# Fitting a nanobody to an acyl carrier protein

How do you cover an oily patch that is bordered by negative charge? Nonpolar side chains suit the patch, but any carboxylate buried beside it loses water and needs a polar partner in exchange. This is the problem a Streptomyces acyl carrier protein poses for our nanobody.

Target: MWDVTFEKVLRASLRGLPDQVDLEADALLTRFGLDSLATVGLIAALEEAYAVVIPDEAVNPMNFRTPRTIWTVLSAARGEPTEAAG

Starting nanobody: QVQLQESGGGLVQAGGSLRLSCTYSGQTFRIYAMGWFRQAPGKERETVATILLGSGFAQYADAVKGRFTISRDNAKDTVYLEMNSLKPEDTAVYYCASFATRGRGGVEENWGQGTQVTVSS

The predicted pose of the binder on its target:
Amino acid sequence: MWDVTFEKVLRASLRGLPDQVDLEADALLTRFGLDSLATVGLIAALEEAYAVVIPDEAVNPMNFRTPRTIWTVLSAARGEPTEAAG
Amino acid sequence: QVQLQESGGGLVQAGGSLRLSCTYSGQTFRIYAMGWFRQAPGKERETVATILLGSGFAQYADAVKGRFTISRDNAKDTVYLEMNSLKPEDTAVYYCASFATRGRGGVEENWGQGTQVTVSS
Repeated sequence: MWDVTFEKVLRASLRGLPDQVDLEADALLTRFGLDSLATVGLIAALEEAYAVVIPDEAVNPMNFRTPRTIWTVLSAARGEPTEAAG
Repeated sequence: QVQLQESGGGLVQAGGSLRLSCTYSGQTFRIYAMGWFRQAPGKERETVATILLGSGFAQYADAVKGRFTISRDNAKDTVYLEMNSLKPEDTAVYYCASFATRGRGGVEENWGQGTQVTVSS
């Protein structure tokens, strides 16, 4: 679903997820310590890794609940709706 | 560089209320979150409350849930901590902090100088 860069960046923001355990797309990331402050760190890392700006209004708990929702927010920031296939 | 100005601390009797304010300025990058933190003598600094500036979503330490409210006024570049039903164990220096991205992956943390809150019995 996502690339290796996304997985590396996201895992760096989590606690208690062993390296050999798959990161499921619908896993609830609060179970791995992704609170509001960790989310700011994750956003900073994603914006750097992908050279994008994530809009302020996209930064909320619903959009950062799972790897799937985060990837969706990031994909939208990478390819604005008028131009990108993702 | 973000600069933070705290106000509203002081001495209050147990059961009383205080409202702390933190005004931020000088930001070069977007501030995603703000928070209030406290440190009592002989203890480590602990998180009291945080707020996401875009959505207004707040999180609280268990010790203050139901008694403290964090809020923001983005038009005034100000974050508040309304503290109700204060207890002597809330006595601490309270710090405001901002958490922004630098646009190159790092998180820029900026901290206020702290304001003393003293709750007497």

The target offers L37, V40, I43 and A44 along a helix, V59 and P61 nearby, and the acids E47, E48 and D56. Numbering runs sequentially along each chain, with no antibody scheme, and residues belong to the binder unless marked as the target's. Every structure and binding change here is a computer's prediction, not an observation.

Each round mutates the running best, which is initially the starting nanobody and changes only when a variant beats it.

## The nonpolar patch and its rim

Problem: Rank F99L against the running best: which is predicted to bind more strongly?

Solution: The running best. F99, in CDR3, rests against target L37, and with leucine there the model cannot place the binder reliably. Both side chains are nonpolar, so the ring's broad face probably matters.

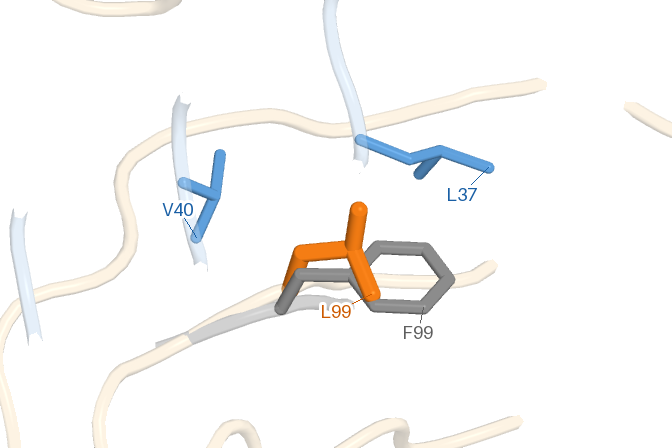
F99L near target L37 and V40, with the old side chain gray, the new one orange and target residues blue. Throughout, dashed lines are the polar contacts of just the one model drawn; a bond that most other predictions lack is treated as absent in the text.

Problem: Is F57L+G105W predicted to strengthen or weaken binding?

Solution: To weaken it. F57, in CDR2, lies on target P61, while G105, in CDR3, grazes target A44, A45 and E48. The variant trades away a ring and adds bulk at the rim. Its placement is uncertain, and either mutation could be responsible.

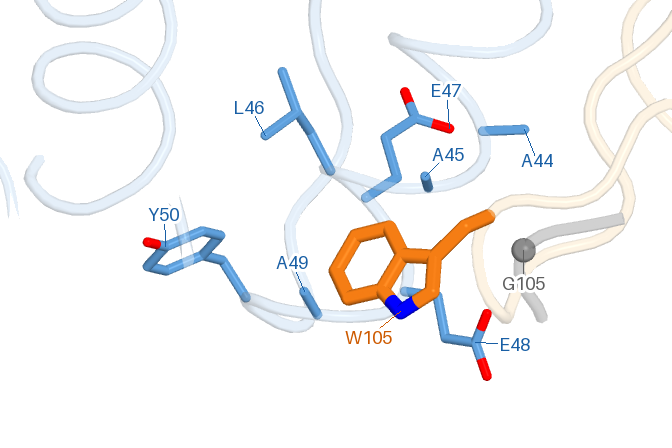
G105W beside target A44, A45 and E48, with the variant laid onto the earlier design's pose.

Problem: Tell me whether S55T affects predicted binding.

Solution: It doesn't appear to. S55, in CDR2, only brushes target V59 and N60. Threonine keeps the hydroxyl and also skims target D56, but its extra methyl seems to find little to cover. We keep serine.

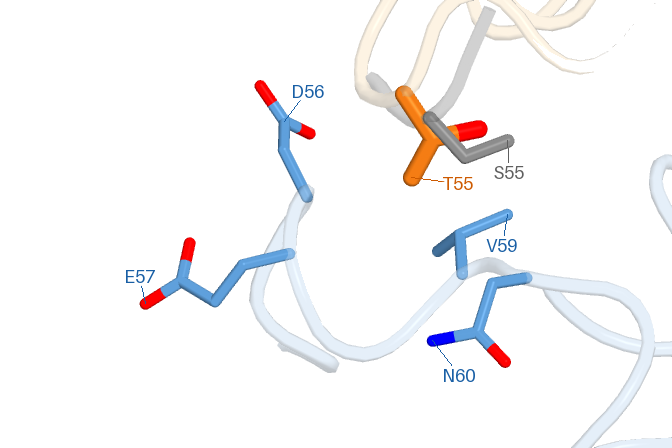
S55T near target D56, V59 and N60.

Problem: Which ranks higher for predicted binding, T50P+F57L or the running best?

Solution: The running best. T50, in CDR2, touches target L37, and F57 covers target P61, but the variant has no trustworthy pose. Proline removes a backbone NH and may distort the strand, though we cannot separate that from losing the ring.

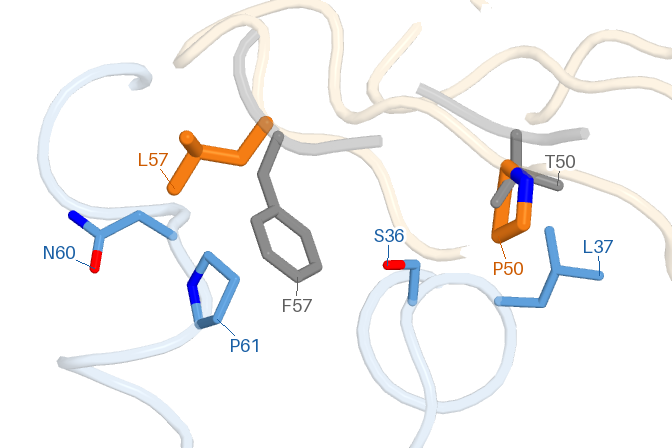
T50P+F57L near target S36, L37, N60 and P61.

Problem: Should T50V+R104G strengthen or weaken modelled binding?

Solution: It strengthens it greatly, and becomes the running best. Valine still meets target L37, offering a methyl where threonine had a hydroxyl. In CDR3, R104 hardly reached target E48, whereas G104 hydrogen-bonds to it through the backbone. Y32 and L52 also gain contact with target V59. This round alone cannot divide the credit.

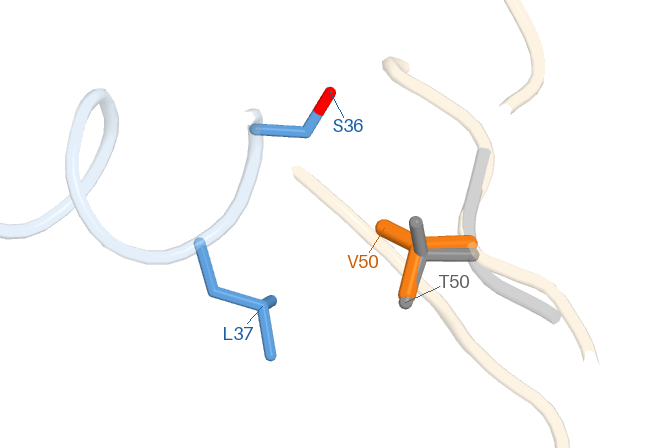
T50V beside target S36 and L37.

Problem: Does the reversal V50T affect predicted binding?

Solution: It seems to: binding weakens, so valine stays. Both residues contact target L37 and are nearly the same shape, which suggests that a hydroxyl is less welcome than a methyl beside that leucine. A hydrogen bond gained between R30 and the backbone of target I54 does not compensate.

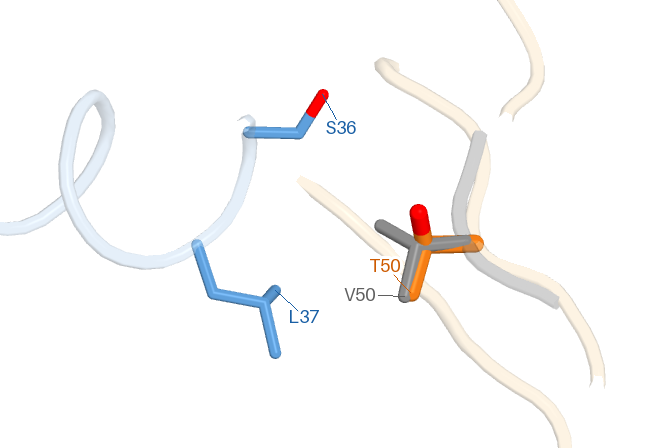
V50T beside target S36 and L37.

Problem: Rank F57I+G105A against the running best: which does the model favor?

Solution: The running best, by a wide margin. No dependable pose remains to inspect. Branched isoleucine may cover target P61 poorly, or alanine may restrict the loop near target A44, A45 and E48.

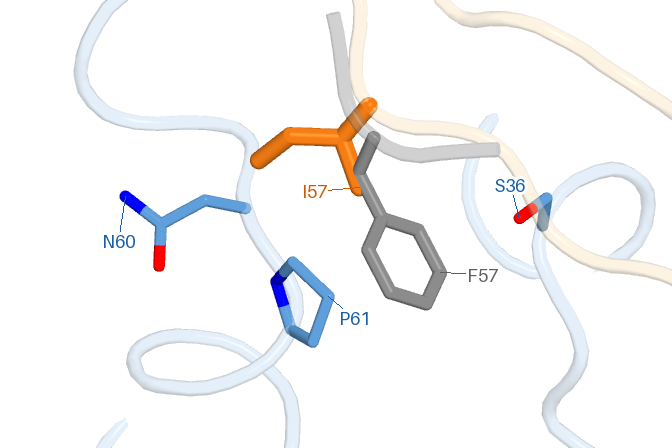
F57I near target S36, N60 and P61.

## Where the patch meets the acids

Problem: Is Y32F expected to strengthen or weaken binding?

Solution: To weaken it sharply. Y32, in CDR1, lies against target V40, I43 and V59 and hydrogen-bonds to target E47 and the backbone of target I54. Remove just its hydroxyl and the model no longer settles on a pose. This pocket apparently needs a hydrogen-bond donor.

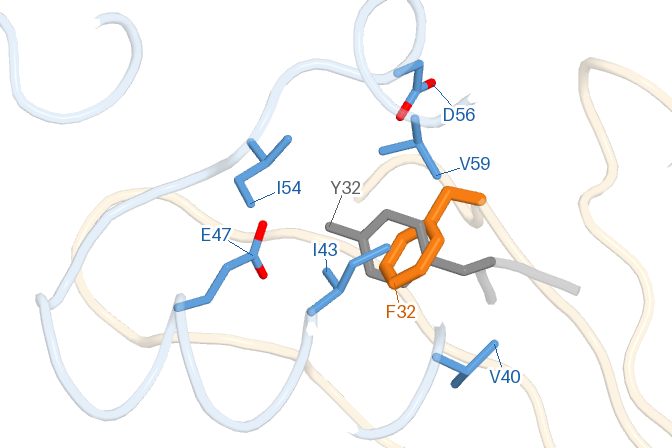
Y32F among target V40, I43, E47, I54, D56 and V59.

Problem: Tell me whether F99Y+G105T changes predicted binding.

Solution: It does, and much for the worse. Y99 still meets target L37, but T105 holds no steady contact, and the backbone bond from G104 to target E48 disappears, although R30 gains one to target I54. A hydroxyl near the oily patch or a reshaped loop could each be costly.

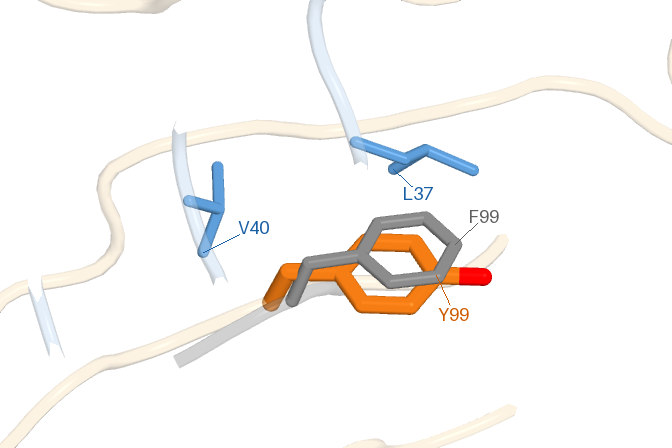
F99Y beside target L37 and V40.

Problem: Set Y32R+A33L against the running best: which should bind more strongly?

Solution: The variant is predicted to be far stronger and becomes the running best. R32 keeps tyrosine's contact with target V40 and its bond to the backbone of target I54, while forming salt bridges with target E47 and D56. Next door, A33 scarcely reached target L37 and V40; L33 sits against both and against target S36. Meanwhile, F37 and V50 lose contact with target L37. Matching charge and filling space are both plausible gains, but they arrive together.

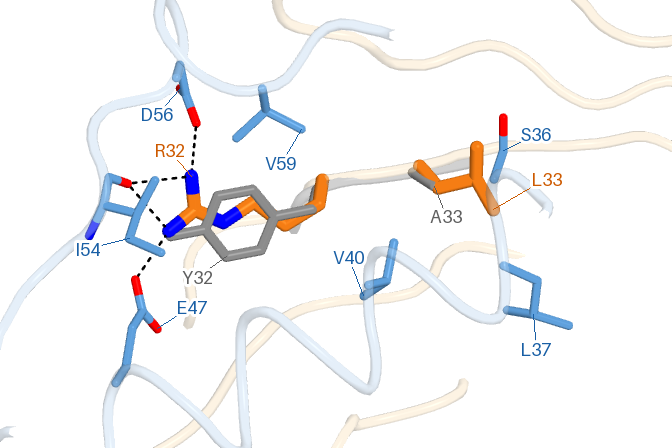
Y32R+A33L among target S36, L37, V40, E47, I54 and D56.

Problem: Is R32W+F57Y predicted to strengthen or weaken binding?

Solution: To weaken it severely. Tryptophan spreads over target V40, I43, P55, D56 and V59 but loses arginine's salt bridges and backbone bond. R30 picks up target E47 and I54, while S55 leaves target N60. Y57 still covers target P61, so the lost charge is the likelier cause, though it is not isolated.

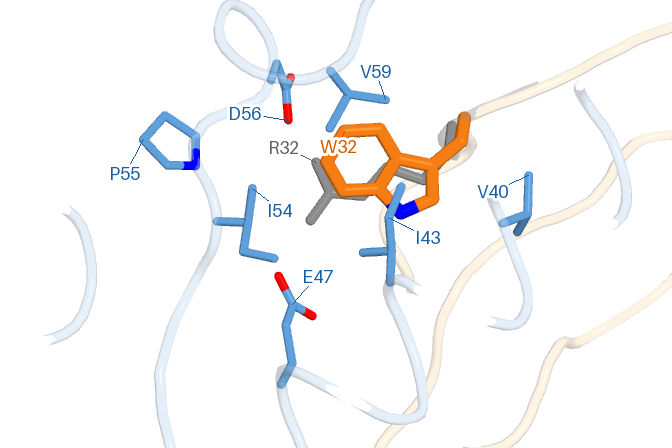
R32W among target V40, I43, E47, P55, D56 and V59.

## CDR2 and its neighbors

Problem: Does F57L by itself affect modelled binding?

Solution: It seems to: binding weakens. Leucine still reaches target P61, but L52 loses its contact with target S36. A flat aromatic ring probably suits proline better and may also support the neighboring side chain.

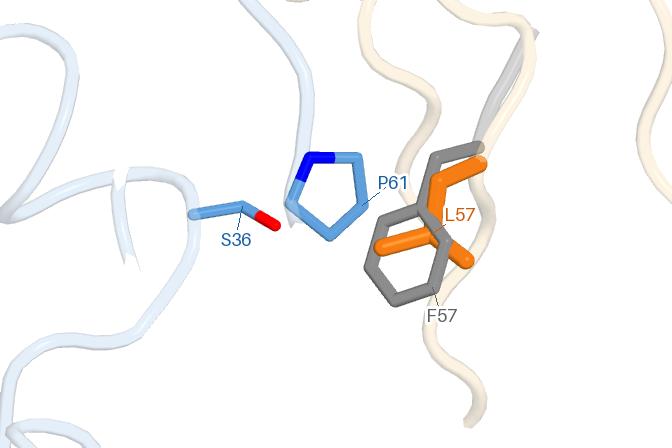
F57L near target S36 and P61.

Problem: Rank L52S against the running best: which is the stronger predicted binder?

Solution: The running best. L52 presses on target S36, whereas the shorter serine only grazes target V59. Shrinking this side chain likely leaves a gap.

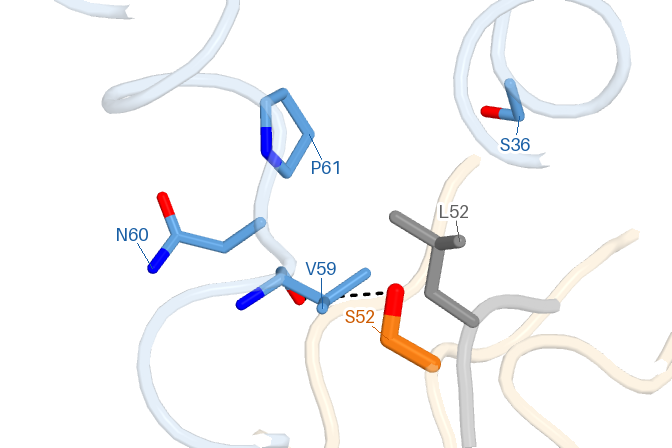
L52S near target S36, V59, N60 and P61.

Problem: Would you expect R32Y+S55A to strengthen or weaken binding?

Solution: The model predicts a large loss. Tyrosine recovers its earlier contacts but cannot form salt bridges with target E47 and D56. R30 again picks up target E47 and I54, and T101 loses target I43. Since A55 touches target N60 just as serine does, suspicion falls mainly on removing the arginine.

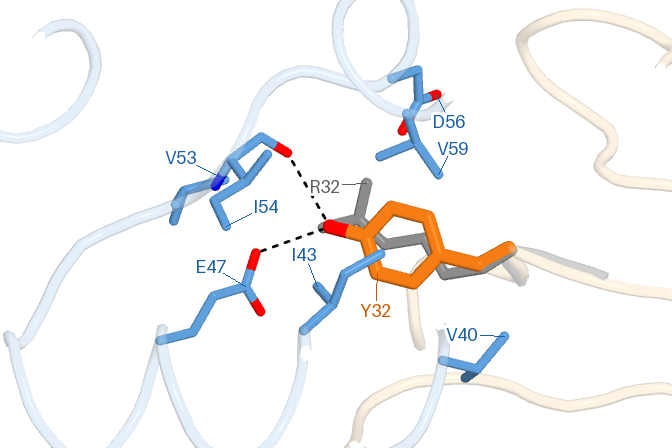
R32Y among target V40, I43, E47, I54, D56 and V59.

## CDR3 and the helix face

Problem: Tell me whether S55P+T101S affects predicted binding.

Solution: It appears to weaken it. P55 keeps target N60 and adds target V59. In CDR3, T101 touches target I43 and A44, while serine, a methyl smaller, keeps only the latter. Either that lost packing or proline's rigid backbone might explain the decline.

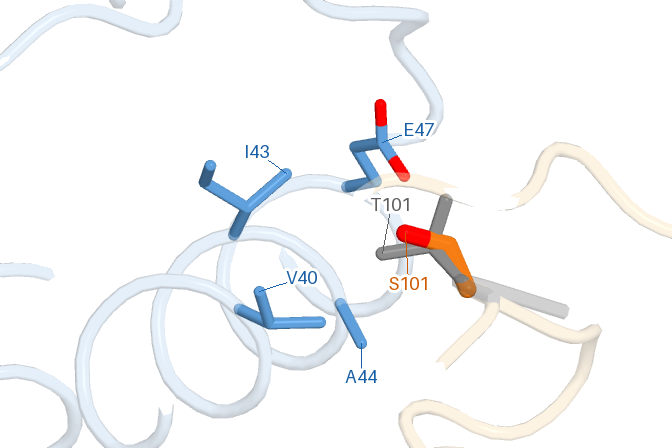
T101S near target V40, I43, A44 and E47.

Problem: Which does the model rank as the stronger binder, V107Q or the running best?

Solution: The running best. V107 covers target V40, but the longer, polar glutamine shifts to target A44. T101 and the backbone of G103 gain hydrogen bonds to target E47, while G104 loses its bond to target E48. The new bonds apparently do not repay the loss of a good nonpolar match.

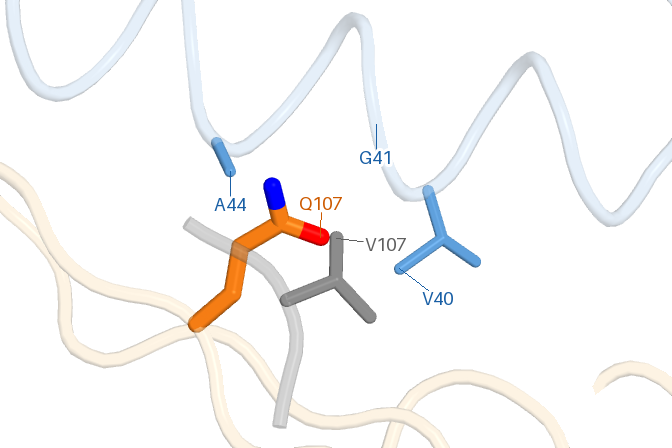
V107Q near target V40, G41 and A44.

Problem: Is G105D predicted to strengthen or weaken binding?

Solution: Neither; it stays about the same, and we keep glycine. Aspartate makes no lasting target contact, which may be why its charge is tolerated near an acidic surface. Elsewhere, gains and losses seem to cancel: R30 moves from target D56 to target V53, R32 reaches target V59, T101 bonds to target E47, and G104 releases target E48.

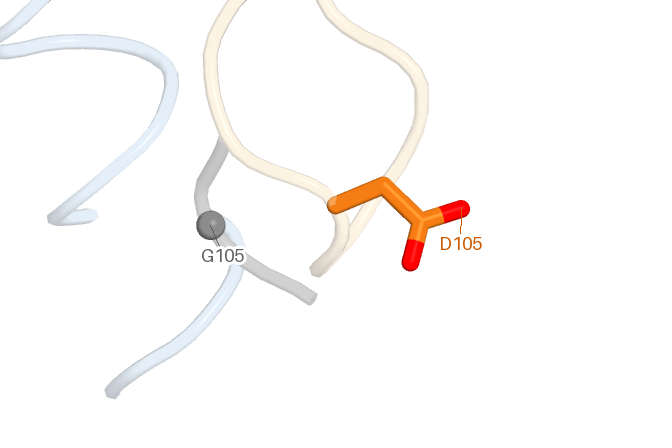
G105D, with the old binder laid onto the new pose and no target residue close enough to draw.

Problem: Does G104N affect predicted binding?

Solution: It seems to: binding improves, making this the running best. Yet asparagine only brushes target E48, giving up glycine's backbone bond. R30, R32 and T101 shift as they did with G105D, which brought no gain, so the contacts do not explain this improvement.

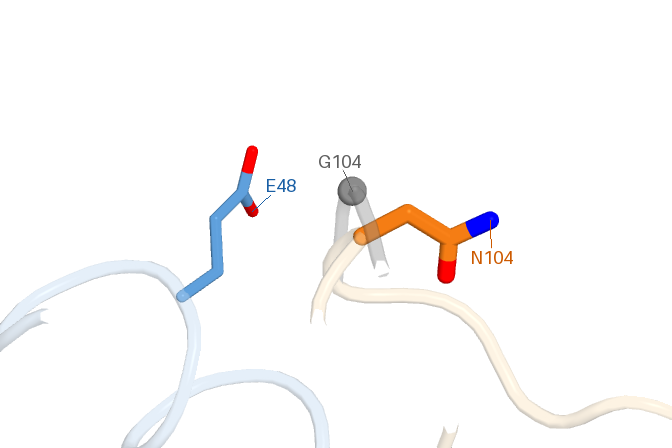
G104N beside target E48.

## CDR1 over the patch

Problem: Rank L33F against the running best: which is expected to bind more strongly?

Solution: The running best, by far. Phenylalanine touches target S36, L37 and V40 just as leucine does, but R32 loses target V40 and V59, and R30 loses target V53. The ring is probably too bulky and dislodges the neighboring loop residues.

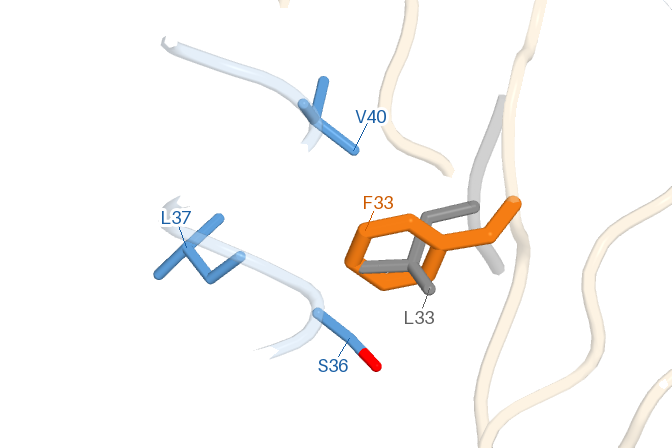
L33F against target S36, L37 and V40.

## What the target wants

The best design overall carries Y32R+A33L+T50V+R104N. It is predicted to bind far more strongly than the starting nanobody, and its modelled interface is confident.

Final nanobody: QVQLQESGGGLVQAGGSLRLSCTYSGQTFRIRLMGWFRQAPGKERETVAVILLGSGFAQYADAVKGRFTISRDNAKDTVYLEMNSLKPEDTAVYYCASFATRGNGGVEENWGQGTQVTVSS

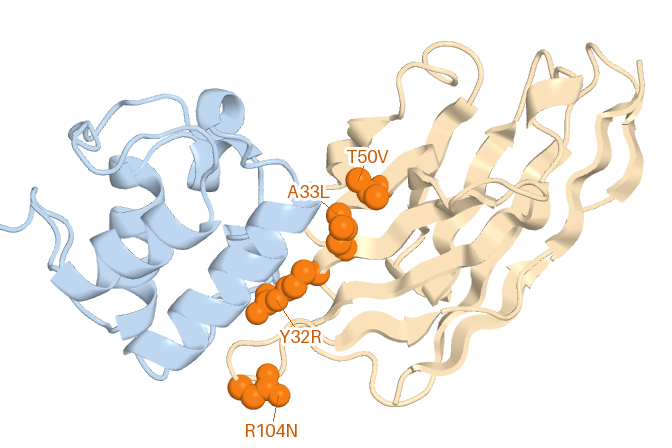
The final complex, with the target pale blue, the binder pale orange and side chains that differ from the start as orange spheres.

At the acidic edge, the predictions favor arginine at binder position 32, where it can lie along target V40 and V59 while pairing with target E47 and D56. Its advantage is inferred from paired mutations, but those point the same way. A ring with no hydrogen-bond donor fares very poorly there.

Over the patch, they favor nonpolar side chains of the proper size: L33 on target S36, L37 and V40, F99 on target L37, and V107 on target V40. In CDR2, they favor L52 against target S36 and F57 on target P61. Valine beats threonine at position 50, though that comparison predates L33, which takes over its contact with target L37.

Around this core, T101 touches target I43 and A44 and bonds to target E47, while Q59, never varied, bonds to target S36. Asparagine is preferred to glycine at 104 for reasons that remain unclear, and the rim tolerates threonine at 55 and aspartate at 105.

The predictions argue against crowding position 33 with phenylalanine, shrinking F57 or F99 to leucine, and putting polar side chains at 50, 52 or 107. They favor a snug nonpolar cover for the patch, with positive charge placed where it can actually reach the acids.